# A nanobody on the helical face of a stress-response barrel protein

The surface this nanobody covers is built from helices, with nonpolar and aromatic side chains lying among charged ones. It belongs to the target, a stress-response A/B barrel domain-containing protein from Actinomycetes.

Target sequence: MIRHIAVIKLKPGCTPEQEQTFIDMVEDLVHHVDEIVSMSVGRSIGLDGSPTGAVALAADFANLADLNTYLTHPRHLAVSAYVAEIKETAMGADFEIERLEQA

Starting nanobody: QVQLVESGGALVQPGGSLRLSCAASGFTGEILYVRWYRQAPGKEREWVAGMVVGYGHTSYEDSVKGRFTISRDDARNTVYLQMNSLKPEDTAVYYCNVISDREYWGQGTQVTVSS

Co-folded model of the target and the binder:
Amino acid sequence: MIRHIAVIKLKPGCTPEQEQTFIDMVEDLVHHVDEIVSMSVGRSIGLDGSPTGAVALAADFANLADLNTYLTHPRHLAVSAYVAEIKETAMGADFEIERLEQA
Amino acid sequence: QVQLVESGGALVQPGGSLRLSCAASGFTGEILYVRWYRQAPGKEREWVAGMVVGYGHTSYEDSVKGRFTISRDDARNTVYLQMNSLKPEDTAVYYCNVISDREYWGQGTQVTVSS
């Protein structure tokens, strides 16, 4: 299982509508990219030096091939093109996980 | 064969208006994101406006907000840029850009704002 995370700091002039469009586009990827095992996206709360005015996402994939299918998907290209216009900075990581269960 | 054909570029006086059109044809995938860029002489190509298809959400570069409007005729696969209150600094070649199965560019249309 591969976990893909990203934190996108939005430009100071980014409107609430632009922020919500980005979130909506990310959420919609679940409906078009079968390789996504799970997806979460949301606004940063800004705790302990975390950026305010940022959107964070986490997505899980069965393997690297599925992650690469997601990264090259036309709808992901559209998200990337949109975010490039509204972001100030971005950071991400991809790492191996096992599903963790709660008792 | 995918084609993007811009039209409507012209010479206009400051304060004038123009409407640019971008006719999209030959796409095998859905059109997902439509944009306008411009390039002034000696400058890098810069983003002007965008519209996420299906959401109806639009976005604009700060210097054109309130003056320019991007729109789309879904039935004709035609994208428009309505440009009002034109200024000399708006002089550029305007390019249509479309995200579908990949990124596509038009050839551009010249807009000149001068008295």

All structures and effects on binding described here are computed, not measured. Residues are numbered sequentially along each chain, without an antibody numbering scheme. Each round mutates the template, meaning the best nanobody so far, and is compared with it.

## CDR1 and CDR2 against the helices

The binder's Tyr33 packs against target Ala81, Tyr82 and Glu85, and hydrogen-bonds to that glutamate. What does Y33R do?

It is predicted to weaken binding greatly. No reliable pose emerges. Arginine could in principle pair with Glu85, but its charge may suit the neighboring nonpolar surface poorly.

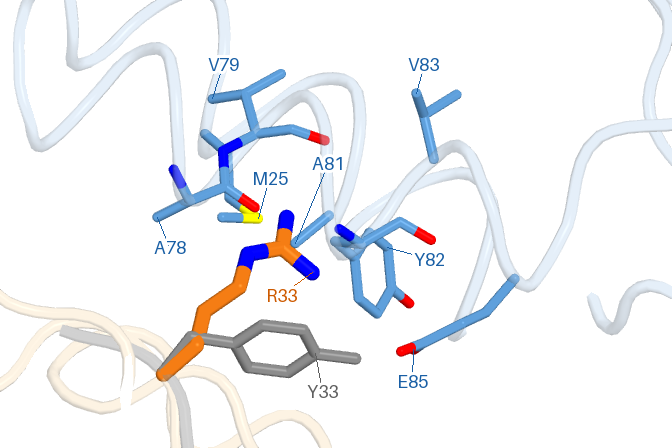
Y33R overlaid on the template's pose near target Ala81, Tyr82 and Glu85, with the old side chain gray, the new one orange and target residues blue. The close-ups each come from a single predicted structure, whose polar contacts are dashed; the discussion ignores those that don't recur across predictions.

Binder Arg35 forms a salt bridge with target Glu85, while Tyr55 touches target Asp24, Met25 and Asp28, hydrogen-bonding to both aspartates. What if R35L and Y55D accompany Y33R?

The trio is predicted to be very damaging. The complex cannot be modelled with confidence. Asp55 might repel the aspartates, but Y33R alone already has a similar effect.

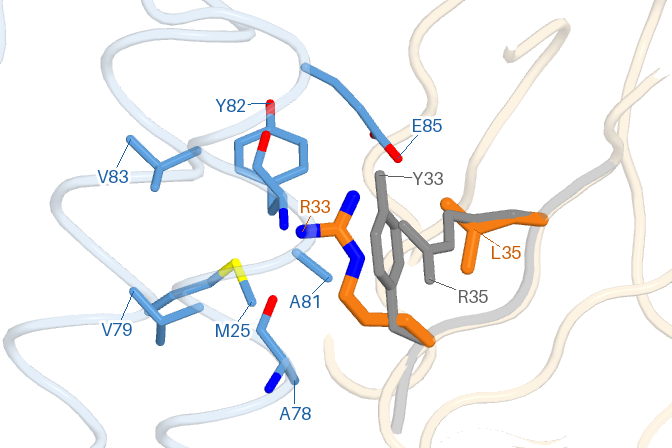
Y33R and R35L overlaid on the template's pose near target Tyr82 and Glu85.

In CDR2, His57 rests on target Thr21 and hydrogen-bonds to it. How does H57G fare?

This mutation is predicted to be helpful, and it enters the template. Gly57 bonds to Thr21 through its backbone, and binder Thr58 gains a backbone hydrogen bond to target Gln18. Removing the ring probably lets the loop settle against the helix.

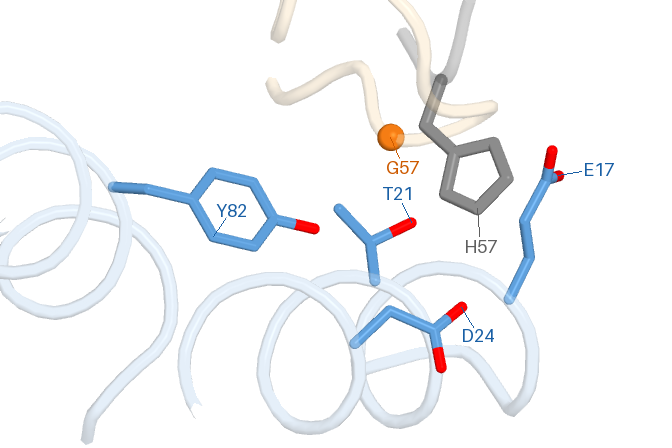
H57G beside target Glu17 and Thr21.

Binder Ser59 now hydrogen-bonds to target Glu85. What follows from S59Y?

The change is computed to be unfavorable, so the serine stays. Tyr59 packs against target Gln18 and Tyr82 and bonds to Thr21, but both new backbone bonds vanish, as does binder Val52's contact with Thr21. Here the ring seems to displace its neighbors.

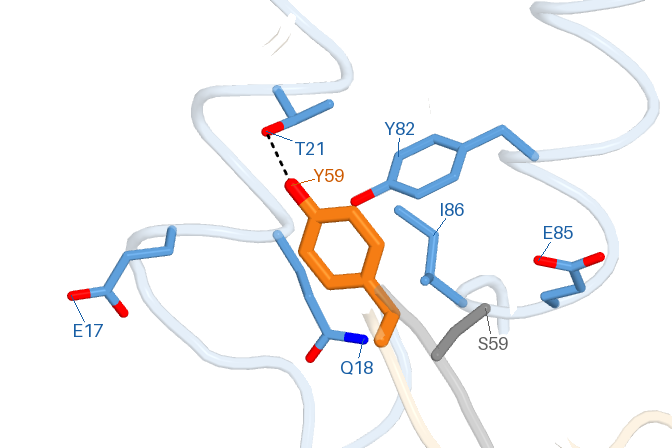
S59Y among target Gln18, Thr21 and Tyr82.

Binder Glu30 pairs with target Arg75, Gly57 bonds to Thr21, and Tyr33 lies against Ala81, Tyr82 and Glu85. What comes of E30K, Y33R and G57V?

Together they are predicted to diminish binding sharply. Their placement on the target is uncertain. Lys30 would face a like charge, though Y33R could account for the result by itself.

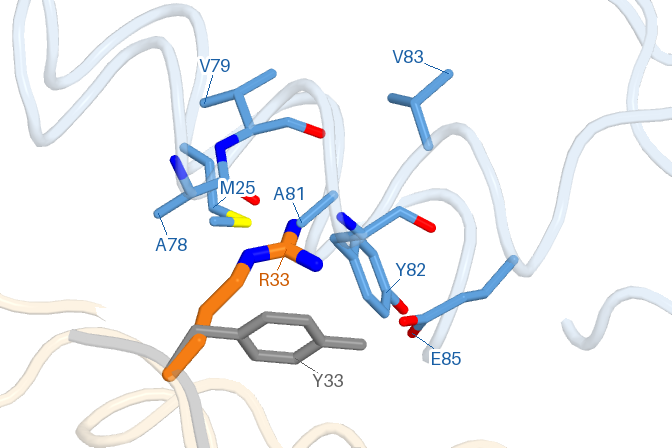
Y33R overlaid on the template's pose near target Ala81 and Glu85.

Binder Gly50 only grazes target Glu85, while Tyr33 bonds to it and Gly57 to Thr21. How do Y33D, G50P and G57Q perform?

The set is predicted to be very harmful. It yields no dependable pose. Asp33 may repel Glu85, and proline may distort the backbone, but the effects cannot be separated.

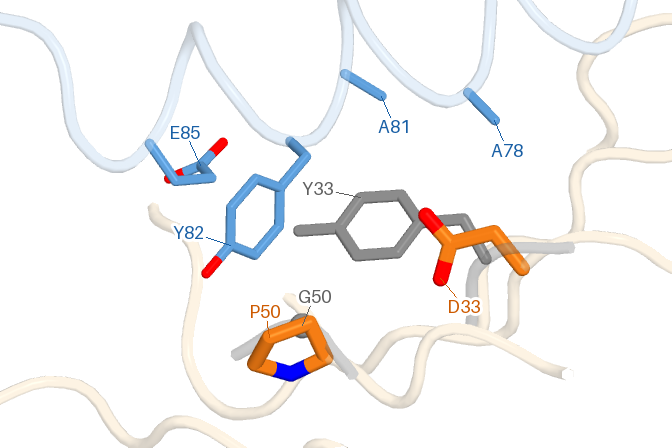
Y33D and G50P near target Ala81, Tyr82 and Glu85.

## The nonpolar contacts and their edges

Binder Leu32 covers target Pro74, Arg75 and Ala78; Val52 meets Thr21, Met25 and Tyr82; and Ser100 brushes Pro74. What happens with L32H, V52I and S100G?

Binding is predicted to weaken greatly. No trustworthy complex forms. A more polar residue at 32 or crowding at 52 could be responsible.

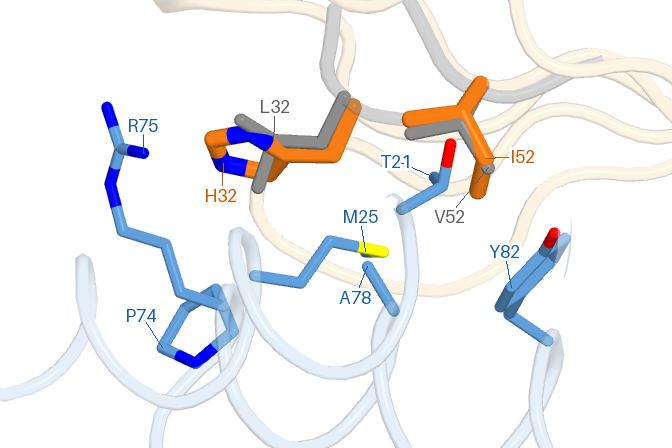
L32H and V52I near target Met25, Pro74, Ala78 and Tyr82.

Binder Tyr33 and Ser59 both hydrogen-bond to target Glu85, and Ile99 in CDR3 packs against Leu77 and Ala78. What about Y33L, S59Y and I99L?

The combination is predicted to be advantageous, and all three are carried forward. Leu33 lightly touches target Ala78, Ala81 and Tyr82, while Leu99 keeps the isoleucine's partners. Tyr59 now lies on target Tyr82, Glu85 and Ile86, perhaps because the smaller residue at 33 leaves it room.

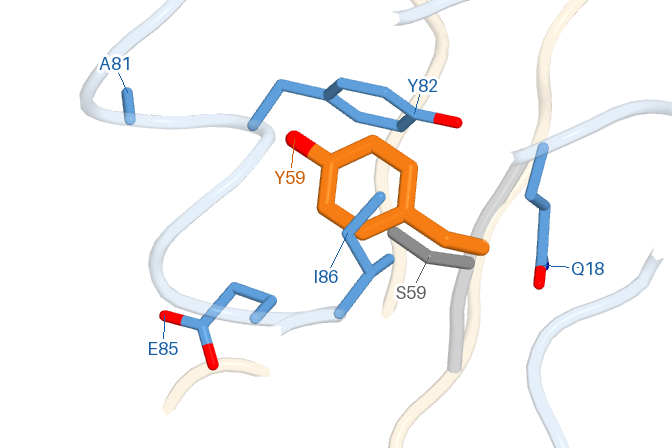
S59Y beside target Tyr82, Glu85 and Ile86.

With Tyr59 in that position, binder Gly57 just reaches target Thr21 and Glu30 still pairs with Arg75. How do E30D, G57L and Y59M compare?

They are computed to be highly unfavorable. Asp30 keeps the salt bridge and Leu57 packs on target Thr21 and Tyr82, but Met59 misses Ile86. Three binder-to-target contacts also disappear: Val52 to Thr21, Tyr55's bond to Asp28, and Thr58's to Gln18. Leucine's bulk may shift CDR2.

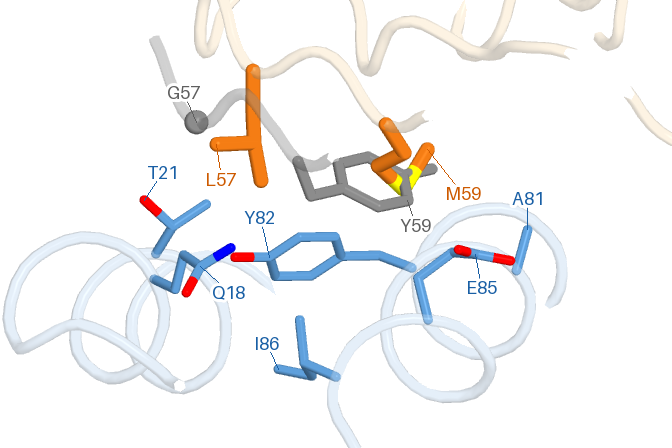
Y59M and G57L near target Thr21, Tyr82 and Ile86.

Binder Asp101 makes only glancing contact with target Pro74. Does D101E matter?

It is predicted to be harmless, with essentially no change, and the template keeps aspartate. Glutamate is just as peripheral, which probably explains why its extra length counts for little.

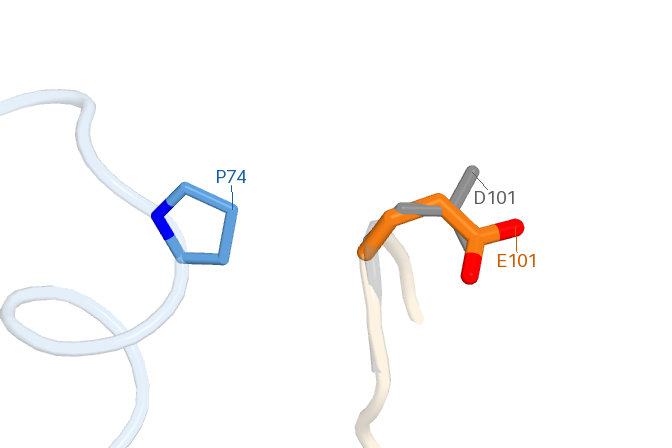
D101E near target Pro74.

Binder Tyr59 spans target Tyr82, Glu85 and Ile86. What does the reversion Y59S do?

It is predicted to diminish binding severely. Serine touches only Glu85. This single mutation shows that the template now depends on Tyr59, probably for covering Tyr82 and Ile86, despite the earlier result alongside Tyr33.

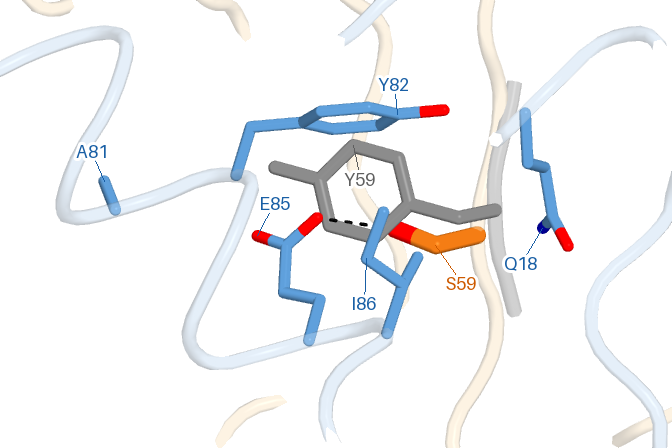
Y59S beside target Tyr82, Glu85 and Ile86.

Binder Leu32 sits on target Pro74, Arg75 and Ala78. What is the effect of L32K alone?

The swap is predicted to be very damaging. The nanobody has no convincing placement. Lysine likely fits the nonpolar patch poorly and brings positive charge close to Arg75.

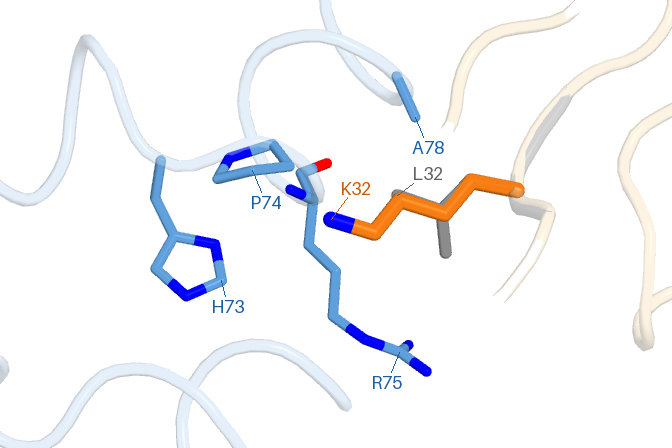
L32K overlaid on the template's pose near target Pro74, Arg75 and Ala78.

Binder Leu99 lies against target Leu77 and Ala78. How does L99E fare?

A large loss of binding is predicted. Glu99 leaves both partners and only skims target Ala81, although binder Leu33 packs more closely on that alanine. A carboxylate is probably ill suited to a hydrophobic spot that accepts leucine or isoleucine.

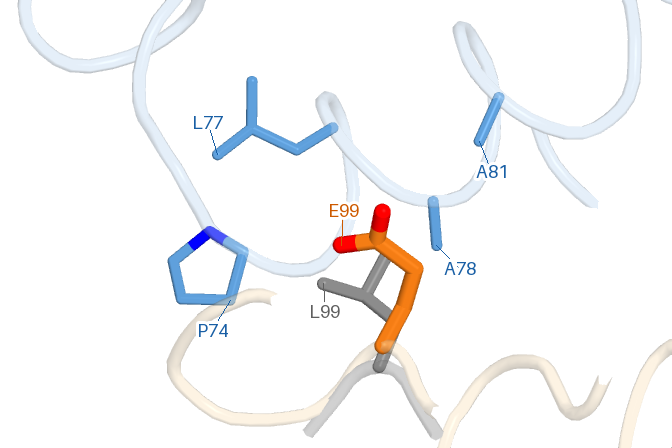
L99E near target Leu77, Ala78 and Ala81.

## Across the three loops

Binder Glu30 pairs with target Arg75, while Gly57 and Asp101 lightly touch Thr21 and Pro74, respectively. What do E30D, G57A and D101E do?

The group is predicted to boost binding and becomes the template. Asp30 retains the salt bridge and Glu101 stays marginal. Ala57 packs on target Thr21 and Leu33 on Ala81, while Tyr55 loses its bond to target Asp28. A methyl group may fill the gap at 57 without crowding, though no round tests it alone.

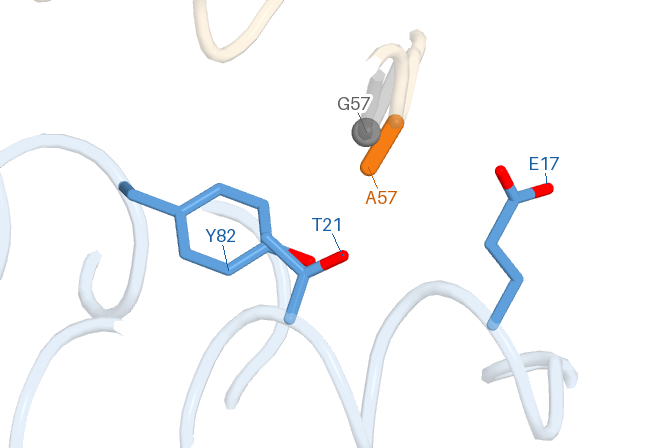
G57A beside target Thr21 and Tyr82.

Binder Leu32 contacts target Pro74, Arg75 and Ala78; Leu33 contacts Ala78 and Ala81; and Tyr59 contacts Tyr82, Glu85 and Ile86. What results from L32K, L33F and Y59F?

These mutations are predicted to be very harmful. No pose is reliable. L32K has that effect alone, so little can be concluded about either phenylalanine.

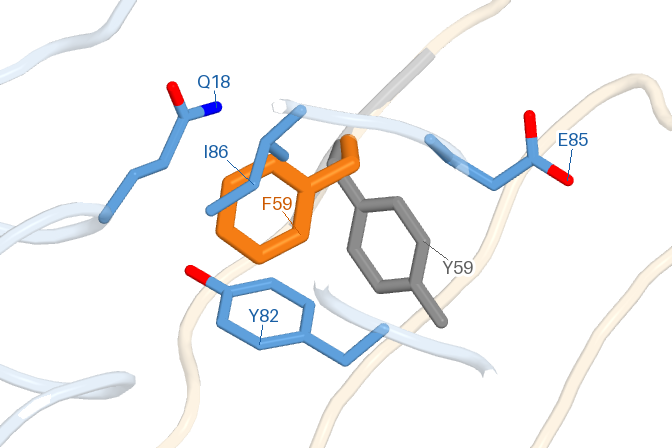
Y59F overlaid on the template's pose near target Tyr82, Glu85 and Ile86.

Binder Leu32 and Leu99 share target Ala78, covering Pro74, Arg75 and Leu77 between them, and Ser100 skirts Pro74. How do L32E, L99G and S100A fare?

The result is computed to be strongly unfavorable, leaving the template unchanged. The binding arrangement is unresolved. Losing both leucines probably removes more nonpolar packing than any attraction between Glu32 and Arg75 could repay.

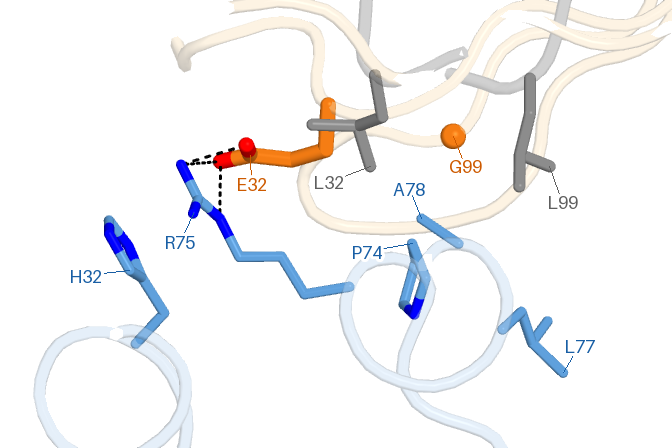
L32E and L99G near target Pro74, Arg75, Leu77 and Ala78.

## What this target wants

The best design carries E30D, Y33L, H57A, S59Y, I99L and D101E relative to the start. It has a confidently modelled interface and is predicted to bind far better than the starting nanobody.

Final nanobody: QVQLVESGGALVQPGGSLRLSCAASGFTGDILLVRWYRQAPGKEREWVAGMVVGYGATYYEDSVKGRFTISRDDARNTVYLQMNSLKPEDTAVYYCNVLSEREYWGQGTQVTVSS

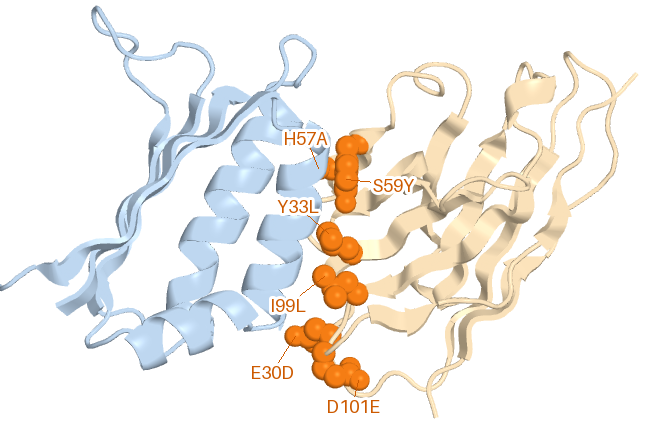
The final complex, with the target pale blue, the binder pale orange and side chains that differ from the start as orange spheres.

The predictions favor leucines at binder positions 32, 33 and 99, covering the target's Pro74, Leu77, Ala78 and Ala81. Alongside Leu33, they favor tyrosine at 59 over target Tyr82 and Ile86. Position 57 does best with a small residue against target Thr21, next to Thr58's backbone bond to target Gln18.

Binder Val52 and Tyr55 cover target Thr21 and Met25, and Trp47 meets target Glu85, though none is tested alone. An acidic residue at 30 maintains the salt bridge to target Arg75, while 101 accepts either acid.

The predictions argue against charge at 32, 33 or 99, against shrinking Tyr59 once Leu33 is present, and, less firmly, against bulk at 57.